# Mutating a nanobody against a LAGLIDADG homing endonuclease

The target is a LAGLIDADG homing endonuclease from Tulasnella sp. JGI-2019a.

Target sequence: MVAQIYGWAITEEFITKLTRKQDIGTESQREDGLWVLLNVANWLDRTFTGEMVRIQDGRPIRSESSKRSGYKCVGPRGLVIGIWGDYYISGNDEKKAEVLSVLGEMKEVLGFDKPASKYKRY

Starting nanobody, numbered sequentially rather than by an antibody scheme: QVQLVESGGGLVQPGGSLRLSCAASGIILSIVDSGWYRQAPGKQRELVARSSKDGKTGYADSVKGRFTISRDNDKSTVYLQMNSLKPEDTAVYYCNIQEIRYEPFYLGMSWGQGTQVTVSS

Here is the predicted structure of the unmutated complex.
């Protein structure tokens, strides 16, 4: 299985708008890109407890039985917000349900229109 | 396994000073960034100071000029010197370690358990 993140493609503008909507950091801090990322990462950790939500590069994928790797990249690398998918490997249905629940909460709170997708994580 | 243990919190009067320490184990401090966050009752945890592995520092506006972050890589310890303390500085203070990679982008964090700072007359 390829290392995966389940989530949504985002932009730097999405991150900026999130800081204002959720009152993350001060106005002057929102002009410093690294400070913004650190404050958002902390806010994500405190808001979606029980799961390690990440902002990182990822590349959209889908399962592909005709490939030895079991997946096909279906778009370019870009910034993704989501949860690492490695914990499902042991067939733990309760853990999978917890992740799906947190992904549902993230979709609502962060305002995404589509369900979470799979991305190759780096 | 990274472990972070904060110490040095306590009760202090307005205008006083405290020095927080964060002992890091399971990681080489000189190759990571570090920071101090705080969380006051009913508020979100906020970043107040950071120190890059390259020696650059940054501060929240509310503490600039009063707080100083530093590190001792040989002792694997990060410090926060807090001077001219005010009641609004009352919070639980958390040390963290920040693993930042720009290509491909990744940001990871490790946290301590926190130490209480209370500024009250």
């Amino acid at each position: 299985m390829v290392a995966q993140i389940y989530g949504w493609a985002i932009t730097e503008e999405f991150i900026t708008k999130l800081t204002r909507k959720q009152d993350i950091g001060t106005e002057s801090q929102r002009e410093d890109g690294l400070w913004v990322l650190l404050n958002v990462a902390n806010w994500l950790d405190r808001t979606f407890t029980g799961e390690m939500v990440r902002i990182q590069d990822g590349r959209p994928i889908r399962s592909e039985s005709s490939k030895r790797s079991g997946y096909k990249c279906v778009g370019p690398r870009g910034l993704v917000i989501g949860i690492w998918g490695d914990y499902y490997i042991s067939g733990n249905d309760e853990k999978k349900a917890e992740v799906l629940s947190v992904l549902g909460e993230m979709k609502e709170v962060l305002g995404f229109d589509k369900p979470a997708s799979k991305y190759k994580r780096y | 396994q990274v472990q972070l243990v904060e110490s040095g919190g306590g009760l202090v009067q307005p205008g006083g000073s405290l020095r927080l320490s964060c002992a890091a184990s399971g990681i080489i401090l000189s190759i990571v960034d570090s920071g101090w966050y705080r969380q006051a009752p009913g508020k979100q945890r906020e970043l107040v100071a950071r120190s890059s592995k390259d020696g650059k520092t940054g501060y929240a506006d509310s503490v600039k000029g009063r707080f100083t972050i530093s590190r001792d890589n040989d002792k694997s310890t990060v410090y926060l010197q807090m001077n001219s303390l005010k009641p609004e500085d009352t919070a639980v203070y958390y040390c963290n370690i920040q693993e930042i990679r720009y290509e491909p982008f990744y940001l990871g964090m490790s946290w301590g358990q926190g130490t209480q700072v209370t500024v009250s007359s």

Every structure and binding outcome here is a computed prediction, with no experimental measurement behind it.

## 1. G108N

The nanobody's G108 lies in CDR3, and its contacts are unknown because the starting design cannot be placed reliably on the target. With asparagine there, predicted binding is far stronger, and this candidate becomes the incumbent.

N108 hydrogen bonds to R54, on a target strand. That bond may help anchor the loop, and replacing a flexible glycine may also favor the loop's bound shape.

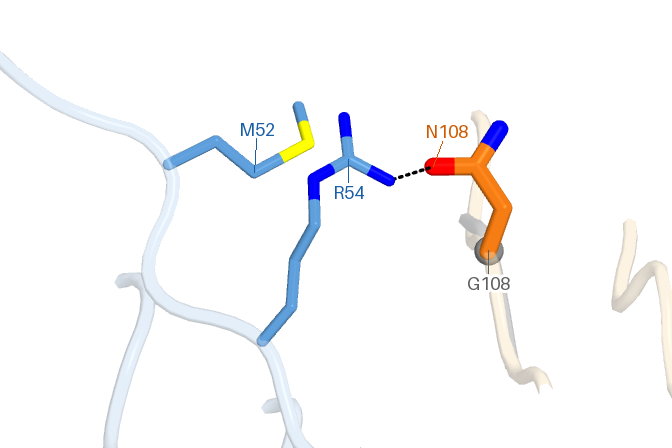
G108N beside target M52 and R54, with the old side chain in gray, the new one in orange and target residues in blue. In every panel, a dashed line is a polar contact in that particular model; a bond that most other predictions lack is treated as absent in the text.

## 2. F105S

In the incumbent, CDR3 residue F105 rests against target L37, I55, Q56 and D57, while its backbone hydrogen bonds with D57. Serine is predicted to diminish binding sharply, so F105 stays.

The candidate has no dependable binding position. Serine could make the same backbone bonds, which suggests that they depend on a well-fitted side chain holding the loop in place.

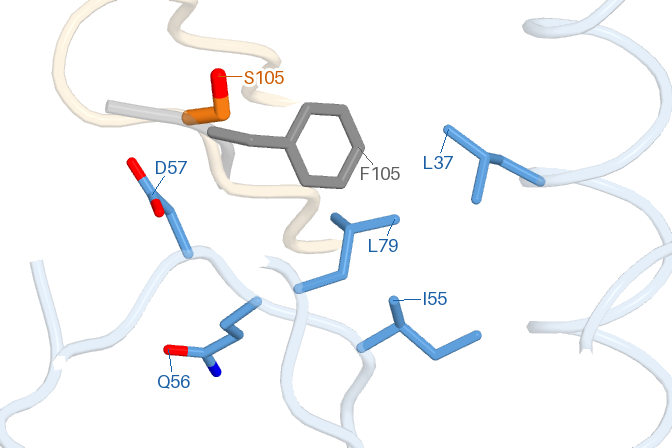
F105S among target L37, I55, Q56, D57 and L79.

## 3. I100N

Asparagine replaces I100, a CDR3 residue that only grazes L34 on a target helix. The candidate comes out far behind in the prediction and is dropped.

No clear complex emerges, and so light a contact hardly explains the loss. The isoleucine may support the fold of CDR3 in a way that a polar amide cannot.

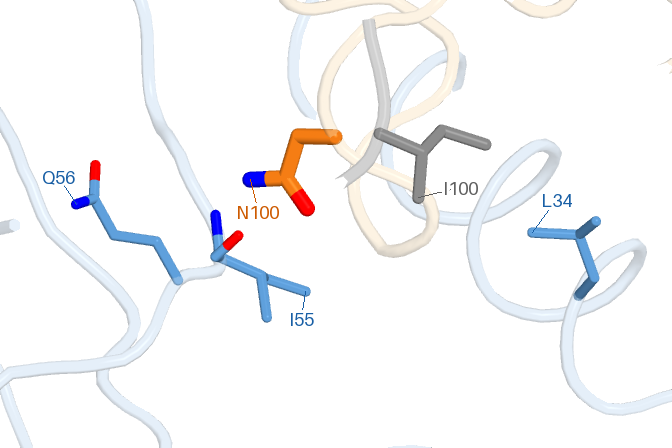
I100N laid onto the incumbent's pose, near target L34, I55 and Q56.

## 4. F105Y

This mutation adds a hydroxyl to the nanobody ring that lies against target L37 and the I55 to D57 strand. Predicted binding is much weaker, and the incumbent stands.

The model cannot settle on a docking arrangement. An aromatic ring alone is apparently insufficient: the site may lack room for the hydroxyl, or bury it without a hydrogen bond partner.

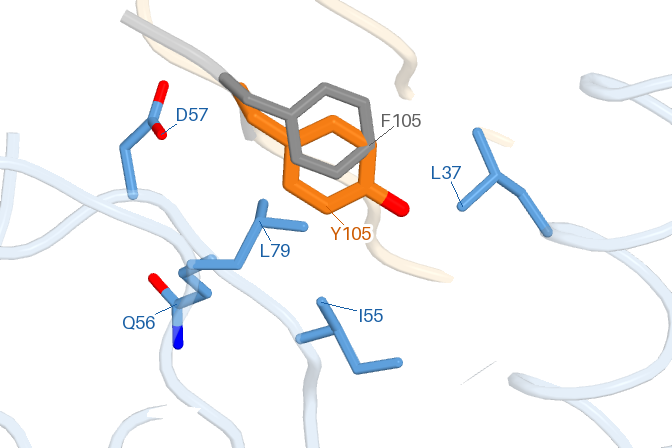
F105Y with target L37, I55, Q56, D57 and L79.

## 5. Y106N

CDR3 residue Y106, which leans on target W84, becomes asparagine. By the model, this candidate is far less likely to bind, so the tyrosine is kept.

Its placement is too uncertain to assign new contacts. Tyrosine offers a broad surface to the tryptophan ring, and a short, polar side chain probably cannot replace that packing.

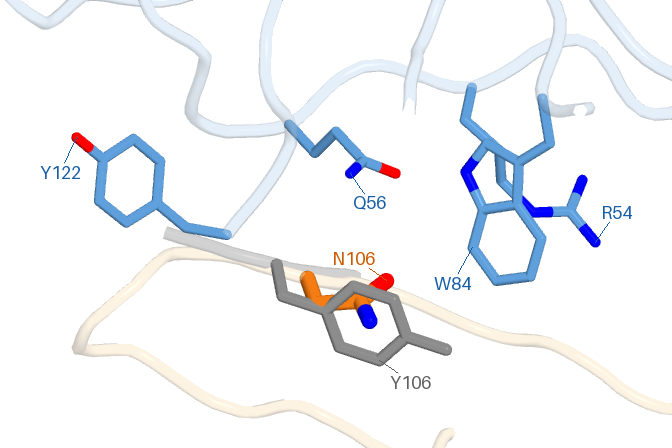
Y106N near target R54, Q56, W84 and Y122.

## 6. R101L

R101 in CDR3 hydrogen bonds to the backbone of Y122, the target's last residue. The leucine version is predicted to bind much worse and is set aside.

No trustworthy bound structure results. A leucine side chain cannot donate a hydrogen bond, so the mutation plausibly releases a tether between the loop and the target's C-terminus.

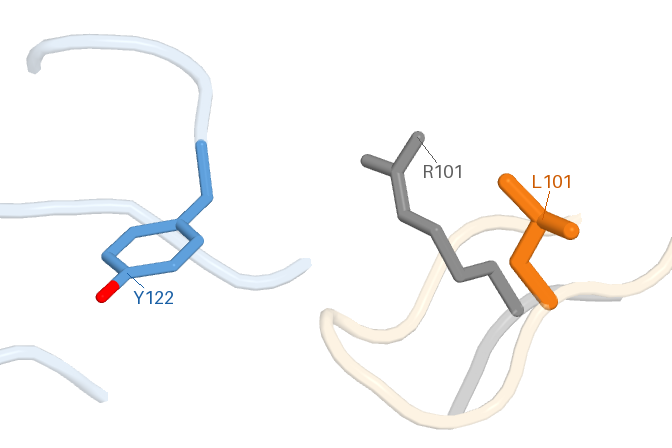
R101L next to target Y122.

## 7. F105T

Threonine takes the place of the CDR3 phenylalanine that contacts target L37, I55, Q56 and D57. The prediction puts this candidate far behind the incumbent, which is retained.

The binding mode becomes undefined. Threonine has a methyl group, but it is short and branches close to the backbone, so it probably cannot span the helix and strand as the ring does.

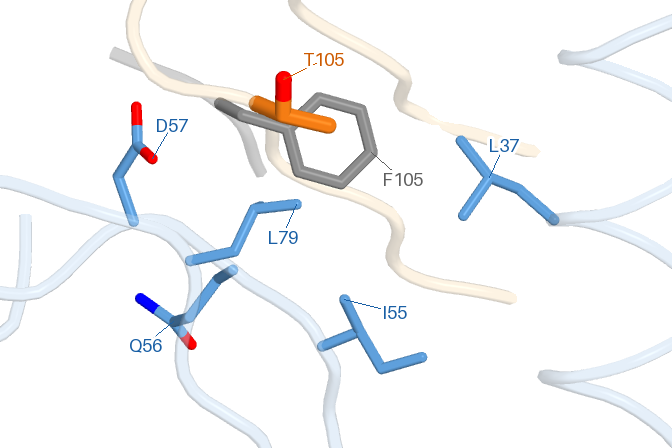
F105T overlaid on the incumbent's pose, with target L37, I55, Q56, D57 and L79.

## 8. F105L

Here the nanobody's F105 becomes leucine, keeping a hydrophobic side chain at the position facing target L37 and I55. Predicted binding falls steeply, and the mutation is discarded.

The model finds no convincing fit. Hydrophobicity alone seems inadequate, perhaps because a smaller, branched side chain cannot reproduce the flat face and reach of a phenyl ring.

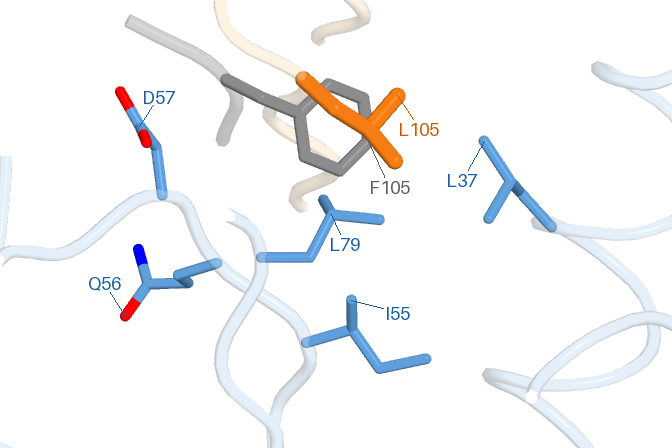
F105L against target L37, I55, Q56, D57 and L79.

## 9. F105K

Lysine puts a positive charge at nanobody position 105, where phenylalanine touches both the acidic target D57 and the nonpolar L37 and I55. This is predicted to diminish binding greatly, leaving the incumbent unchanged.

Without a reliable complex, there is no evidence of a salt bridge to D57. Losing the ring and bringing a charge against nonpolar surface likely cost more than any attraction returns.

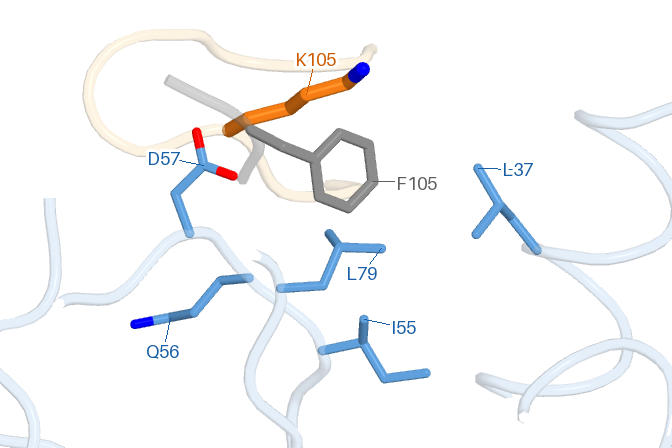
F105K beside target L37, I55, Q56, D57 and L79.

## 10. N108Q

The nanobody's N108, hydrogen bonded to target R54, is lengthened by a methylene to glutamine. The candidate is much less likely to bind in the model, so asparagine remains.

As with glycine here, the nanobody has no well-defined seat on the target. Glutamine carries the same amide as asparagine, so the preference probably reflects side-chain reach or local loop geometry.

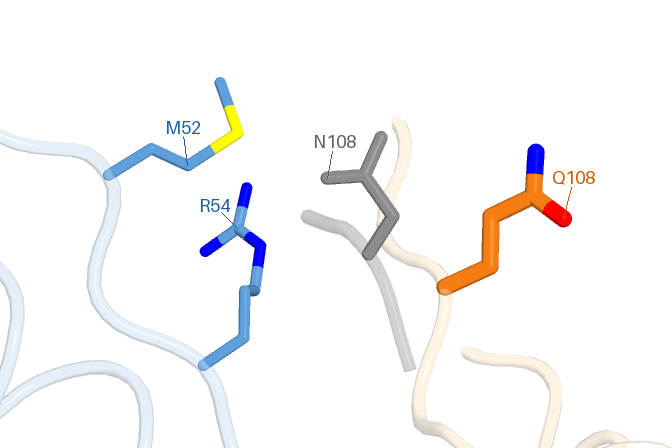
N108Q with target M52 and R54.

## 11. L107V

L107 in CDR3 nestles against L38 on a target helix. Shortening it to valine makes predicted binding far weaker, and the mutation is not kept.

The resulting structure is too doubtful to read contacts from. Valine may fall short of the helix, and branching next to the backbone may also disturb the loop.

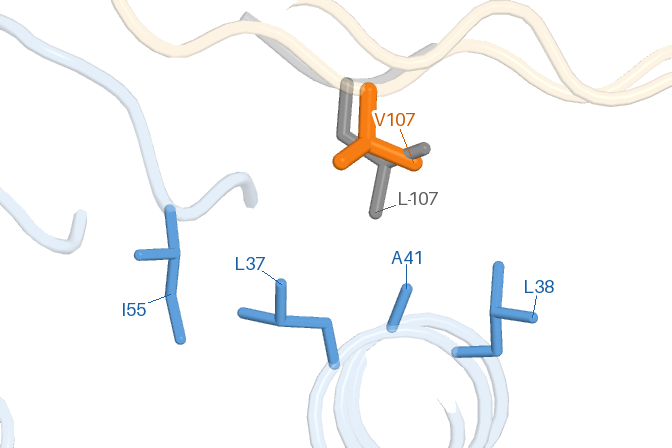
L107V facing target L37, L38, A41 and I55.

## 12. Y106L

Leucine replaces the CDR3 tyrosine that sits against target W84. This candidate is predicted to bind worse, so the incumbent holds.

L106 contacts target Q56 instead of W84. A close approach between the negative charges of nanobody E103 and target D57 also disappears, but any relief is evidently insufficient. The setback is milder than with asparagine, suggesting that hydrophobic bulk does part of the job while the aromatic ring suits W84 better.

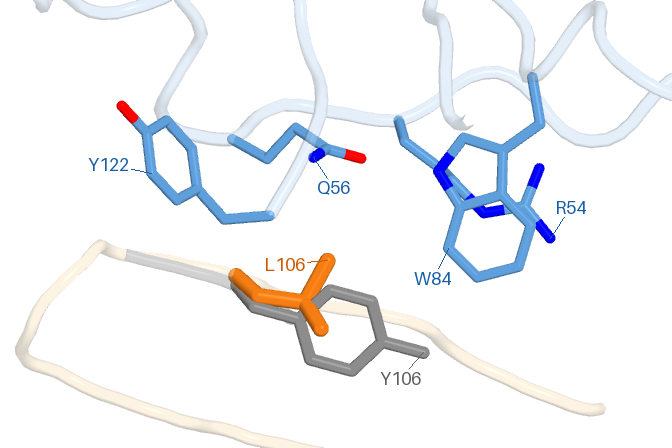
Y106L among target R54, Q56, W84 and Y122.

## 13. L107F

This mutation enlarges the nanobody's L107, the partner of target L38, to phenylalanine. It comes out far behind in the prediction, and leucine stays.

No credible docked arrangement is found. Since a smaller and a larger hydrophobic residue both fare badly, this spot on the helix appears to select for leucine's particular shape.

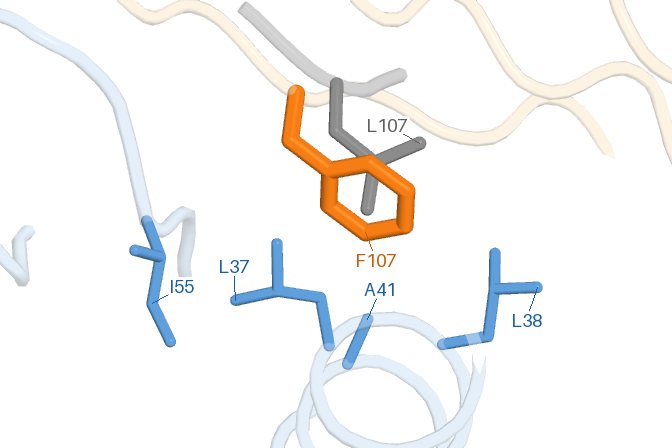
L107F beside target L37, L38, A41 and I55.

## 14. F105N

The nanobody's F105, in contact with target L37, I55, Q56 and D57, becomes asparagine. Much weaker binding is predicted, and the incumbent carries on.

The model leaves the nanobody's position unresolved. An amide could in principle hydrogen bond with Q56 or D57, but that possibility seems a poor substitute for a closely fitted ring.

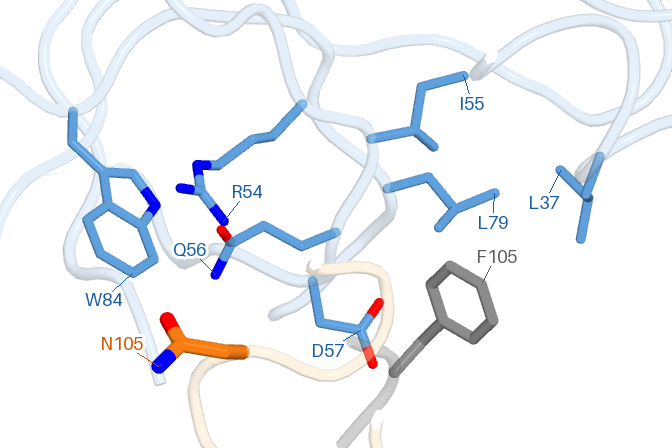
F105N placed on the incumbent's pose, with target residues including L37, I55, Q56 and D57.

## 15. G58N

G58 in CDR2 just brushes W35 on a target helix. Asparagine is predicted to boost binding greatly, and this candidate, which also carries G108N, becomes the incumbent.

N58 now lies snugly against W35, while nanobody F105 gives up its packing with target Q56. The gain probably comes from covering tryptophan surface that glycine, with no side chain, could scarcely reach. No hydrogen bond from the new amide to the target appears.

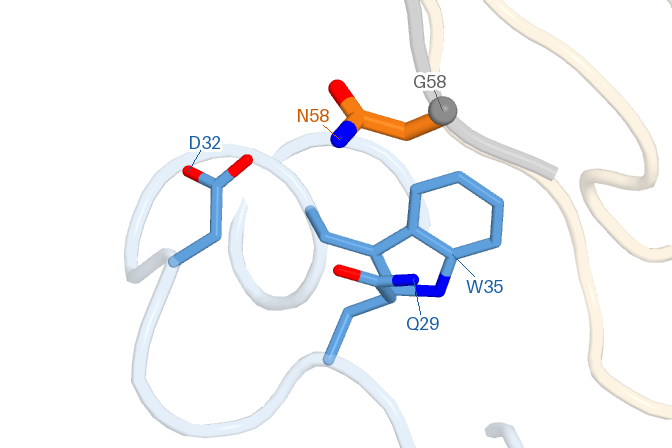
G58N near target Q29, D32 and W35.

## 16. D33N

D33 in CDR1 makes only glancing contact with target L34, and asparagine removes its charge with little change in size. The candidate is predicted to bind far worse than the new incumbent, so D33 is retained.

The complex can no longer be modelled with confidence, which the faint L34 contact does not explain. The carboxylate may help organize neighboring loops within the nanobody.

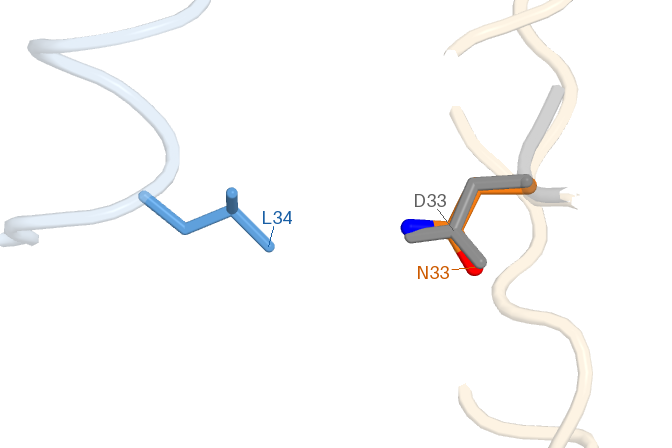
D33N next to target L34.

## 17. F105E

Glutamate replaces nanobody F105, which now contacts target L37, I55 and D57 and still bonds to D57 through its backbone. Predicted binding is far weaker, and the incumbent is unchanged.

No reliable binding mode remains. Besides removing the ring, the mutation would place a negative charge near target D57, probably adding repulsion to the lost packing.

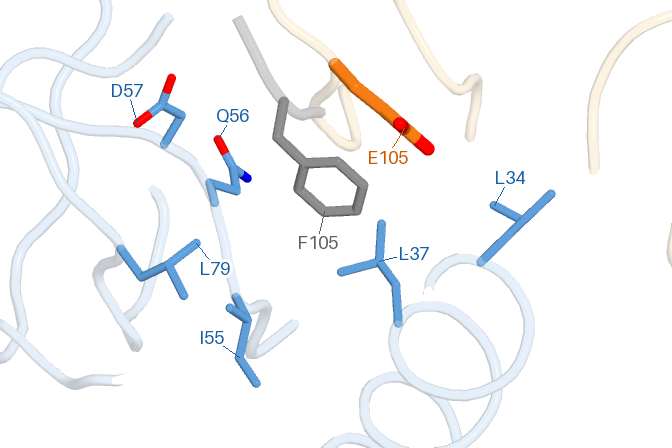
F105E with target L34, L37, I55, Q56, D57 and L79.

## The best design and what the target favors

The best design is candidate 15, which combines G58N and G108N and is predicted to bind far better than the starting nanobody.

Its sequence: QVQLVESGGGLVQPGGSLRLSCAASGIILSIVDSGWYRQAPGKQRELVARSSKDGKTNYADSVKGRFTISRDNDKSTVYLQMNSLKPEDTAVYYCNIQEIRYEPFYLNMSWGQGTQVTVSS

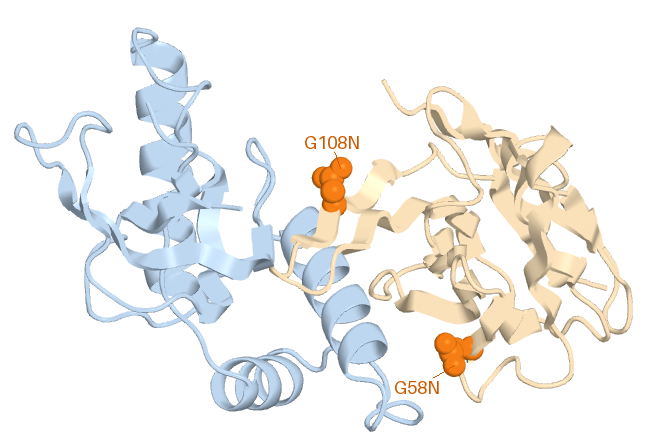
The whole final complex, with the target in pale blue, the nanobody in pale orange and the G58N and G108N side chains as orange spheres.

The predictions favor a CDR3 that fits closely across the target's L34 to A41 helical surface and R54 to D57 strand. Nanobody position 105 prefers phenylalanine to every alternative tried, with its side chain against L37 and I55 and its backbone bonded to D57. Position 106 favors tyrosine against target W84, and 107 favors leucine against target L38. Polar anchors flank this cluster: arginine at 101 reaches the backbone of target Y122, and asparagine at 108 meets target R54.

Outside CDR3, the predictions favor asparagine over glycine at 58, where it covers target W35. The nanobody framework also takes part in the modelled interface, though no mutation tests its importance. Its L47 lies against target W35 and L38, its Y37 and W111 meet target N42, and its R45 forms a salt bridge with target D45.

The changes to avoid, by these predictions, are polar or charged replacements in the hydrophobic CDR3 cluster, and seemingly conservative ones that alter its fit or an anchor's reach, such as F105Y, L107V and N108Q. The nanobody's D33 and I100 are also best kept, since even a residue with little direct contact can matter greatly to predicted binding.